# Side-chain changes in a minibinder against an Acetobacter Panacea domain

A tryptophan set in a helix is the most distinctive residue of the site examined here, which also includes tyrosines, methionines and charged side chains. The target was an antitoxin SocA-like Panacea domain-containing protein from Acetobacter, and the sequence used may be one domain of it. All structures and binding outcomes were computational estimates, and none was measured.

Target sequence: MADVKEVAKWFLAAVDRQSGEAITHLKLQKLIYYAQAWYLALEKQALFPDHLEAWAHGPVCRAVYETYRDYGWDALPAPDDGIDLLQCEIDHLEMVMDAYGDMSAKKLEHLTHREEPWMEARGDLPAEARCNKKISQSTMASFYTQVYQSAQADG

Starting binder: MRKINMTDLYLVAVYQIIALLADRDDEEARRSRRRLLDLARRIEASGGRDPALWREIKRELNAQ

Structure prediction before any mutation:
């Protein structure tokens, strides 16, 4: 399994800062969520051992939150040290970045709010309610497997 | 496990956005859904190797 902090560093390193692009904490969390979700669906195992929690603005990995919380609303910096990931993990993160990396944090939040894993963890809670319940990895695996299979059947 | 085709994940992301747009009942959302569906079919027909089609999809997504 990968260290989720190395996954976070990879996404921060992948941002094209020379073009003026930036990444906020909210967007980083959504990319990390989809990295885990698609690894569970496609590789049949977790990418990292950490759980995602069903916060009001979408899924959050607490370890990543604690690492970057002091940046507040500011853009997150590129890492200044090496990244320790296997090539197969990097290949996976490249696919995730290609698919979701140009979507706004708000659009990614809307996607997660409509999808079973986040909704299941929220239950009957109002959309704005505070919640730290863990999102089921088995629900993530089954839901995104079905999404993938539906896309292939239509194609 | 079979290696995942990049085109497949791009198409999944497009279908996620099409589903999101289905909740809106305005002309812009309907037009965007039709255009995204057309672009998805063209990517499938081209085997996913046309960066210009992916740029059109991303442009359409950013218009929302």
């Amino acid at each position: 399994m990968a260290d989720v902090k190395e996954v976070a560093k990879w996404f921060l390193a992948a941002v094209d800062r020379q073009s003026g692009e930036a990444i906020t904490h909210l967007k980083l969390q959504k990319l990390i969520y989809y990295a885990q979700a698609w690894y569970l669906a496609l590789e049949k195992q977790a990418l990292f051992p950490d759980h995602l929690e069903a916060w009001a603005h979408g899924p959050v990995c607490r370890a990543v939150y604690e690492t970057y919380r002091d940046y507040g609303w500011d853009a997150l910096p590129a890492p200044d040290d090496g990244i320790d990931l296997l090539q197969c993990e990097i290949d996976h993160l490249e696919m995730v970045m290609d698919a979701y990396g140009d979507m706004s944090a708000k659009k990614l939040e809307h996607l997660t709010h409509r999808e079973e894993p986040w909704m299941e963890a929220r239950g009957d809670l109002p959309a704005e309610a505070r919640c730290n319940k863990k999102i089921s990895q088995s629900t993530m695996a089954s839901f995104y497997t079905q999404v993938y299979q539906s896309a292939q059947a239509d194609g | 496990m079979r290696k995942i085709n990049m085109t497949d994940l791009y198409l999944v992301a497009v279908y996620q956005i099409i589903a999101l747009l289905a909740d809106r009942d305005d002309e812009e959302a309907r037009r965007s859904r039709r255009r995204l569906l057309d672009l998805a079919r063209r990517i499938e027909a081209s085997g996913g190797r046309d960066p210009a089609l992916w740029r059109e999809i991303k442009r359409e997504l950013n218009a929302q």

The binder had 64 residues in three helices and could not initially be placed on the target with confidence. Each trial was made from and compared with the parent sequence, the most favorable design at that point.

## Helix 1 and the end of helix 3

Trial 1 combined L20→A and D23→H in binder helix 1 and was predicted to be harmful. The changes shortened a hydrophobic side chain and removed a negative charge. Neither design had a dependable position on the target, so contacts could not explain the result.

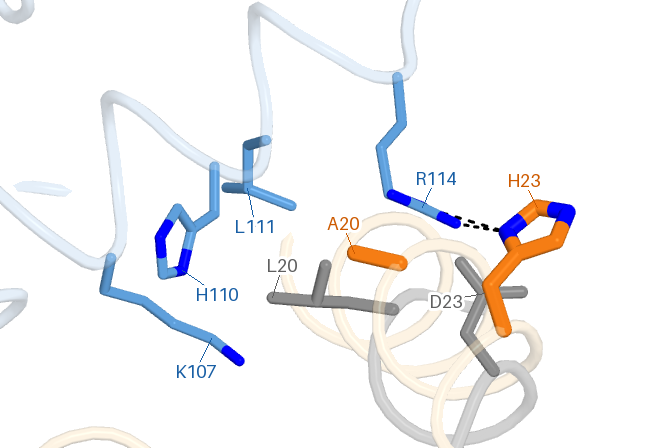
L20→A and D23→H with target K107, H110, L111 and R114, with old side chains gray, new ones orange and target residues blue. These views use one predicted model apiece and draw its polar contacts as dashes; some don't hold up in repeat predictions, and the text doesn't count them.

In trial 2, M1→W at the N-terminus and Q16→R in helix 1 were expected to reduce affinity. Both introduced larger side chains, one aromatic and one positive. The binder's placement remained uncertain, leaving the cause unknown.

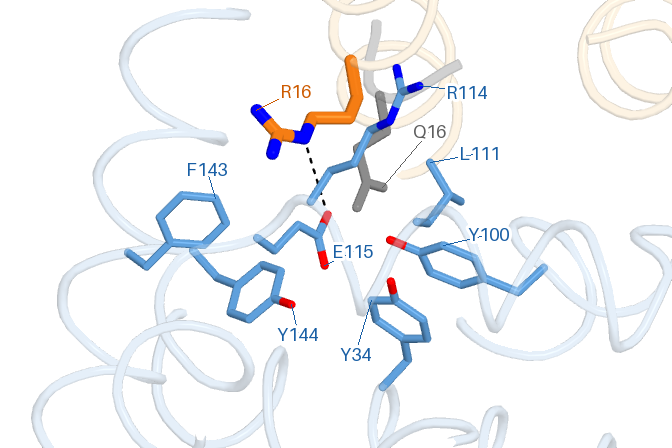
Q16→R with target Y100, L111, R114 and E115.

Trial 3 tested L61→I in helix 3, which was predicted to stabilize the complex. The binder now adopted a well-defined position, with I61 resting against target K107 and forming a backbone hydrogen bond to it. Isoleucine branches closer to the backbone than leucine and may have better suited the hydrocarbon stem of the lysine, although there were no reliable earlier contacts for comparison. This design became the parent sequence.

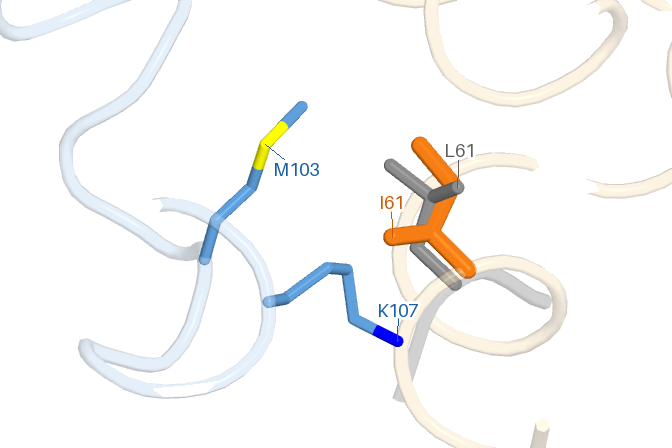
L61→I with target M103 and K107.

## The central helical face and the chain termini

The helix 1 change L9→S, in trial 4, was computed to be strongly unfavorable. Binder L9 had nestled among target W38, M95, V96 and A99, and with serine the complex lost its defined arrangement. A small hydroxyl side chain presumably left this hydrophobic patch unfilled. Because the change was made alone, the loss could be assigned to position 9.

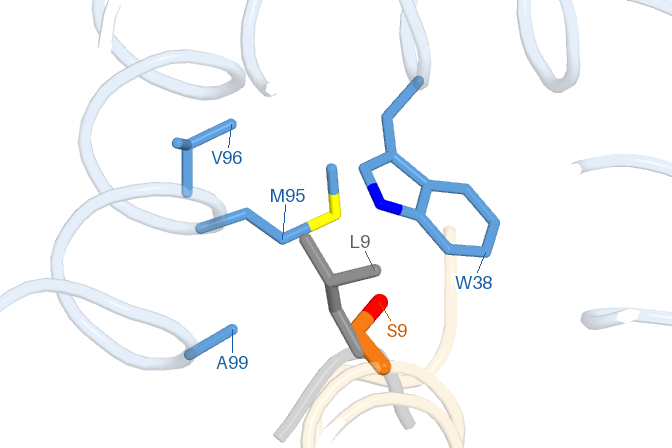
L9→S with target W38, M95, V96 and A99.

Trial 5 paired L9→I with Q16→L and was predicted to bind much worse. Binder Q16 had hydrogen-bonded to target Y100 and E115 while lying against Y100 and L111. A leucine side chain cannot make those bonds, and isoleucine may have fitted the W38 patch poorly despite matching leucine in size. No reliable binding position remained, and either change could have been responsible.

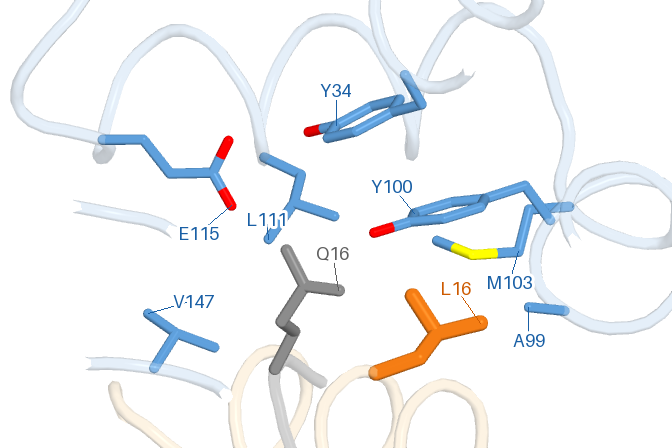
Q16→L with target Y100, L111 and E115.

In trial 6, K3→L in the N-terminal loop and L20→Y in helix 1 were predicted to be harmless but offered no clear gain, so they were not kept. Binder K3 had only grazed target E43 and C88, and leucine found no lasting partner. Binder L20 had lain against target H110, L111 and R114. Tyrosine gave up L111, retained H110 and R114, and added a hydrogen bond to H110, perhaps an even exchange.

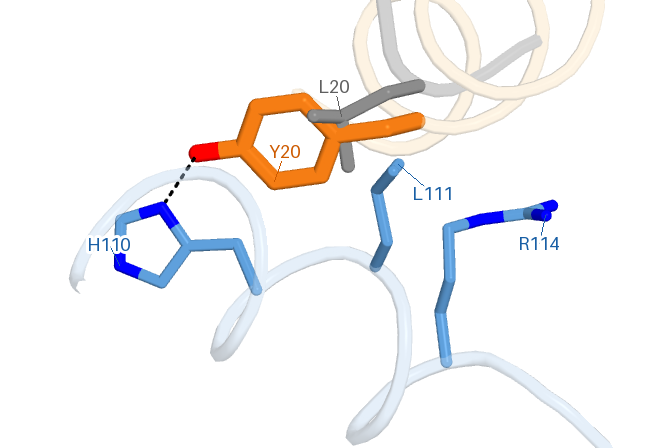
L20→Y with target H110, L111 and R114.

L9→I and D23→K together, in trial 7, were expected to reduce affinity sharply. Binder D23 had formed a salt bridge with target R114, which a lysine would tend to repel. The binder could no longer be placed reliably. Since L9→I was shared with trial 5, poor fit of isoleucine in the W38 patch was a plausible common cause, but it was never tested alone.

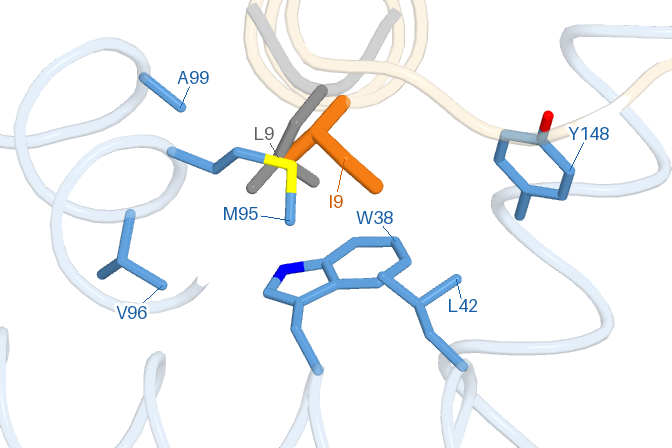
L9→I with target W38, M95, V96 and A99.

Trial 8 introduced I61→N and Q64→D at the C-terminal end and was predicted to destabilize the complex. Binder I61 had leaned on target K107, which Q64 only brushed, and the variant had no well-defined position. Aspartate might have been expected to suit a lysine, but any benefit was apparently outweighed. Together with trial 3, this suggested that both shape and nonpolar character mattered at position 61.

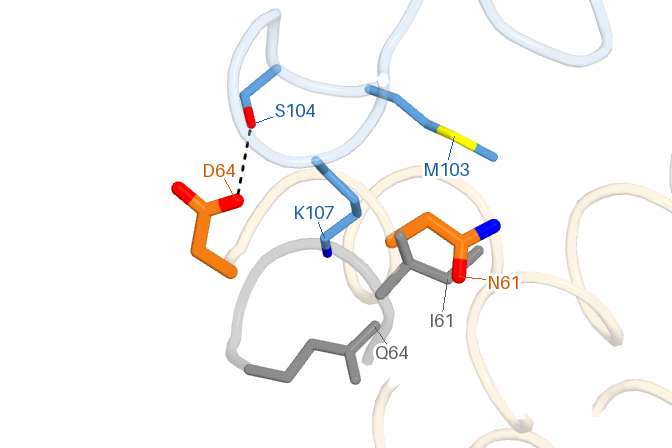
I61→N and Q64→D with target M103, S104 and K107.

For trial 9, A13→Q and L20→K in helix 1 were computed to be highly unfavorable. Binder A13 had sat against target A99 and Y100, where glutamine may have been too large. Lysine at position 20 put a positive charge where leucine had met target H110, L111 and the positive R114. The modelled arrangement became unreliable, and the two effects could not be separated.

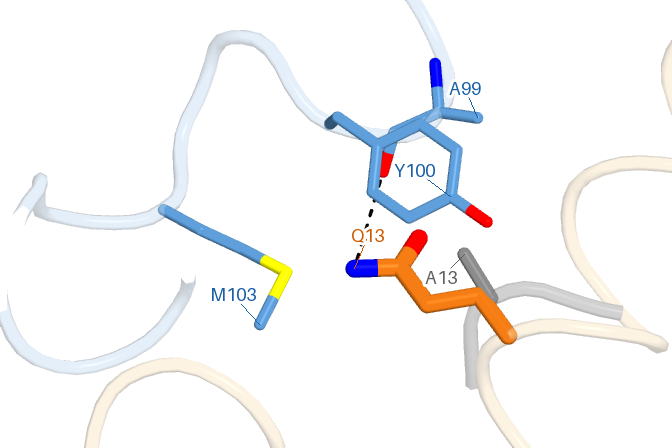
A13→Q with target A99, Y100 and M103.

Trial 10 made the single change K3→R, which was predicted to be neutral and was not retained. The faint contact of binder K3 with target E43 and C88 disappeared, and arginine formed nothing persistent. As in trial 6, this loop position seemed to contribute little.

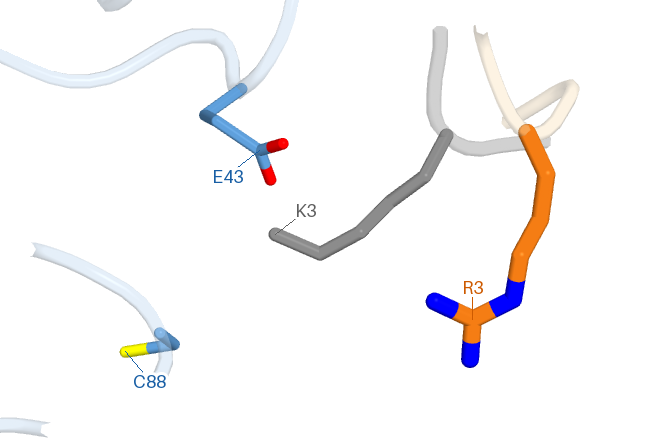
K3→R with target E43 and C88.

## The aspartate edge and the neighboring hydrophobic surface

In trial 11, Y10→R in helix 1 and K58→R in helix 3 were expected to enhance affinity greatly. Binder Y10 had made only slight contact with target D98 and A99, whereas arginine settled against both. At position 58, arginine preserved the packing and salt bridge that lysine had made with target D102. A long, positive side chain beside D98 was the more visible explanation, although neither change was isolated. Both entered the parent sequence.

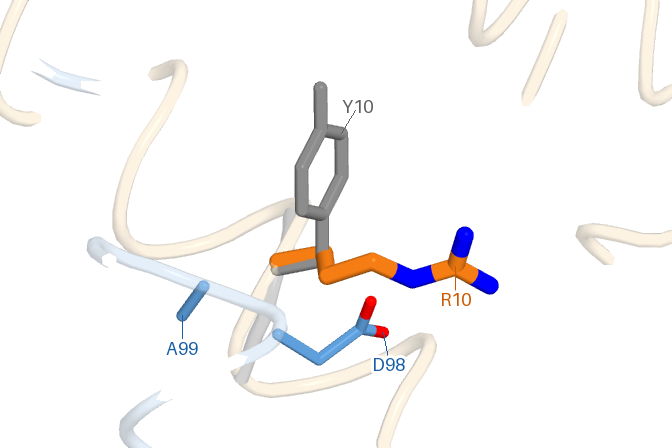
Y10→R with target D98 and A99.

Trial 12 combined L9→Y and Y15→R in helix 1 and was predicted to destabilize the complex severely. Tyrosine at position 9 kept target W38 and M95 and reached L42, but lost V96 and A99, suggesting that the ring could not sit where leucine had. Binder Y15 had rested on target A151, and arginine made no lasting contact in its place. Both losses of nonpolar packing may have contributed.

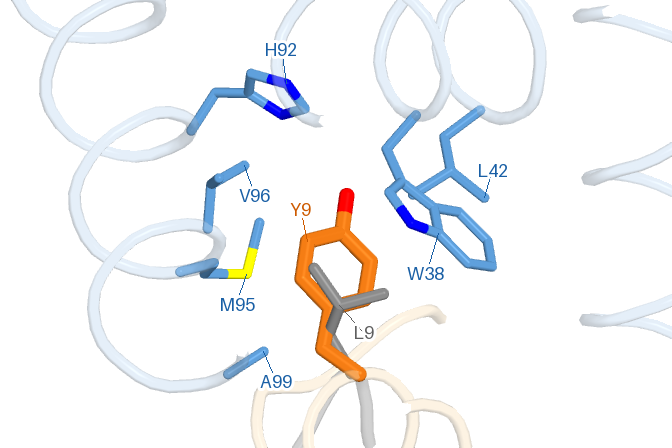
L9→Y with target W38, L42, M95, V96 and A99.

With I17→R and L20→Q in helix 1, the design in trial 13 was predicted to bind far worse. Binder I17 had lain against target M103, K107 and L111, next to the contacts of L20 with H110, L111 and R114. The variant had no dependable position on the target. Polar replacements probably covered L111 poorly, and arginine may also have been repelled by K107.

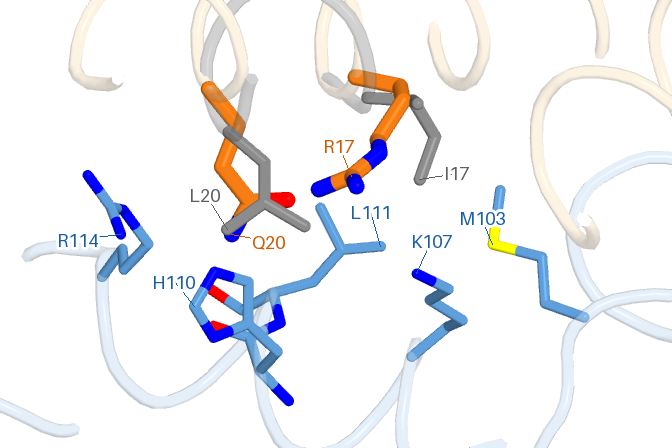
I17→R and L20→Q with target M103, K107, H110, L111 and R114.

Trial 14 tested R2→L in the N-terminal loop, which was computed to be neither favorable nor unfavorable. Neither side chain engaged the target consistently, which probably explained why exchanging a charge for a hydrophobic group mattered so little. The parent sequence kept R2.

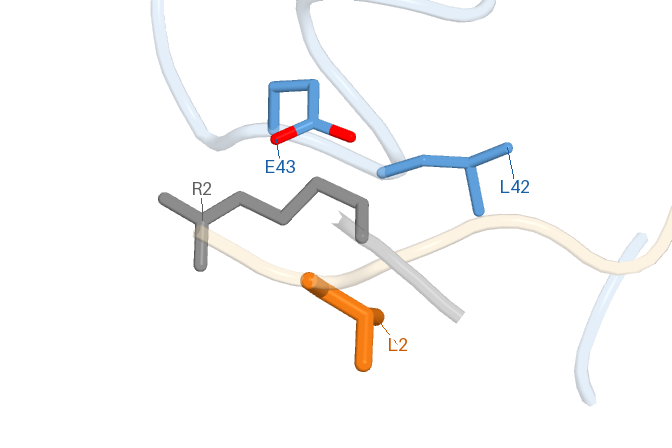
R2→L with target L42 and E43.

The helix 1 changes D8→N and R10→Y, in trial 15, were predicted to be very harmful. Position 8 had no stable target contact in either form. The restored tyrosine at position 10 touched target A99 but not D98, and the backbone hydrogen bond from binder A19 to target R114 was lost. Binder R58 gained a salt bridge with D98 and a hydrogen bond to its backbone, evidently without compensating. This supported a role for R10, although an effect of D8→N on the binder itself could not be excluded.

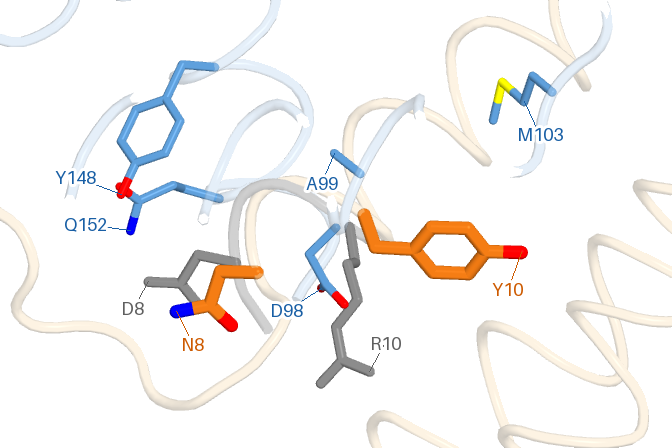
D8→N and R10→Y with target D98, A99, M103, Y148 and Q152.

In trial 16, L9→M and I17→P were expected to reduce affinity substantially. Methionine kept target W38, M95 and A99 but missed V96. Proline kept target M103, lost K107 and L111, and may have distorted helix 1 because it lacks a backbone amide hydrogen. Elsewhere, binder R10 left target A99 and binder I61 lost its hydrogen bond to K107, while binder N62 gained one to the backbone of target S104. Proline was the likelier cause, but methionine was not tested separately.

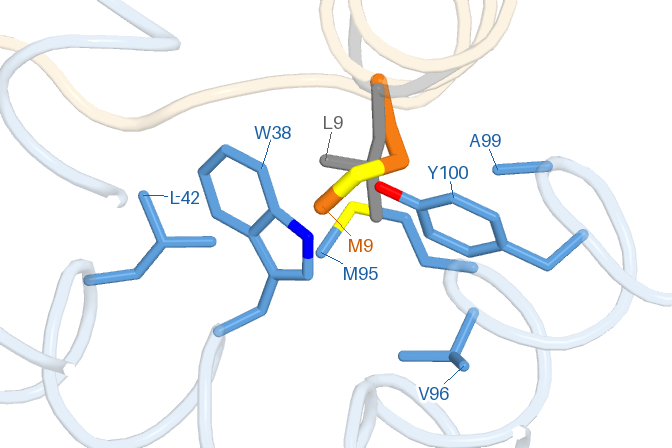
L9→M with target W38, M95, V96 and A99.

## The rim of the interface

Trial 17 paired D23→N in helix 1 with R58→H in helix 3 and was computed to be unfavorable. Asparagine only skimmed target R114, and histidine still lay against target D102 but formed a hydrogen bond in place of the salt bridge. Binder A19 and I61 lost their backbone hydrogen bonds to target R114 and K107, while binder N62 gained one to the S104 backbone. Largely uncharged substitutes thus seemed inadequate for at least one of the charge pairs.

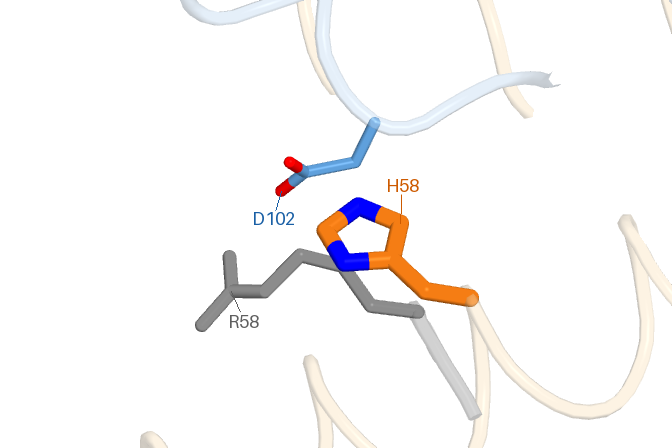
R58→H with target D102.

In trial 18, N5→T in the N-terminal loop and E44→R in helix 2 were predicted to be helpful. Threonine lightly touched target M95, where asparagine had had no regular partner. Binder E44 had made marginal contact with target A151, D154 and G155, whereas arginine hydrogen-bonded to the A151 backbone and lay against G155. Unlike glutamate, arginine can donate a bond to a backbone carbonyl, and it may also have relieved repulsion near D154. Binder M1 gained contact with target Y148, while binder R10 lost A99. Both changes were kept, with their separate contributions unresolved.

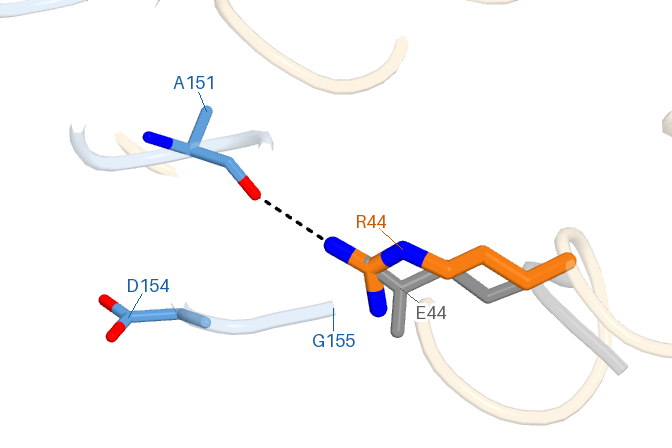
E44→R with target A151, D154 and G155.

## The interface as a whole

The design from trial 18 was the best overall. It carried N5→T, Y10→R, E44→R, K58→R and L61→I, had a confidently modelled interface, and was predicted to bind far better than the starting binder.

Final binder: MRKITMTDLRLVAVYQIIALLADRDDEEARRSRRRLLDLARRIRASGGRDPALWREIRREINAQ

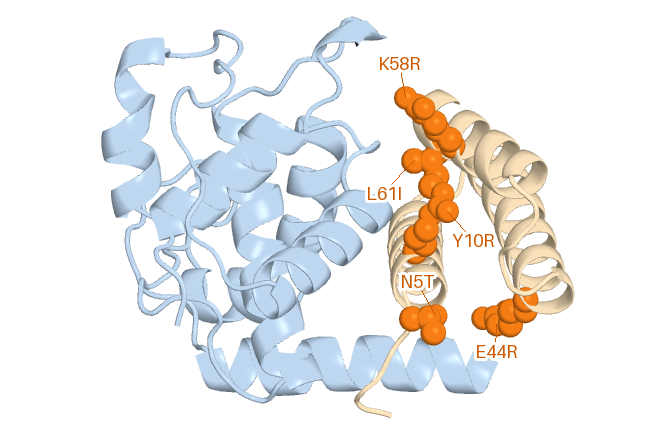
The final complex, with the target pale blue, the binder pale orange and side chains that differ from the start as orange spheres.

The predictions favored a hydrophobic face on binder helix 1, centered on leucine at position 9 against target W38, M95, V96 and A99. Binder M1, I4, M6, V12 and Y15, not varied alone, extended this surface toward target L42, E94, Y148 and A151. Further along, the favored residues were a small A13 against target A99 and Y100, a hydrogen-bonding Q16 for Y100 and E115, and nonpolar I17 and L20 over L111, with tyrosine tolerated at position 20.

Around this face, the predictions favored complementary charges. Binder R10, R58 and D23 formed salt bridges with target D98, D102 and R114, respectively, and binder R44 bonded to the target's A151 backbone. Isoleucine was preferred at position 61, although it was not among the final contacts, and positions 2 and 3 appeared permissive.

The clearest change to avoid was a small polar residue at position 9. Paired changes also argued against other replacements of L9, added bulk at 13, loss of the amide at 16, arginine at 15 or 17, proline within helix 1, small or strongly polar residues at 20, and removal or reversal of the paired charges.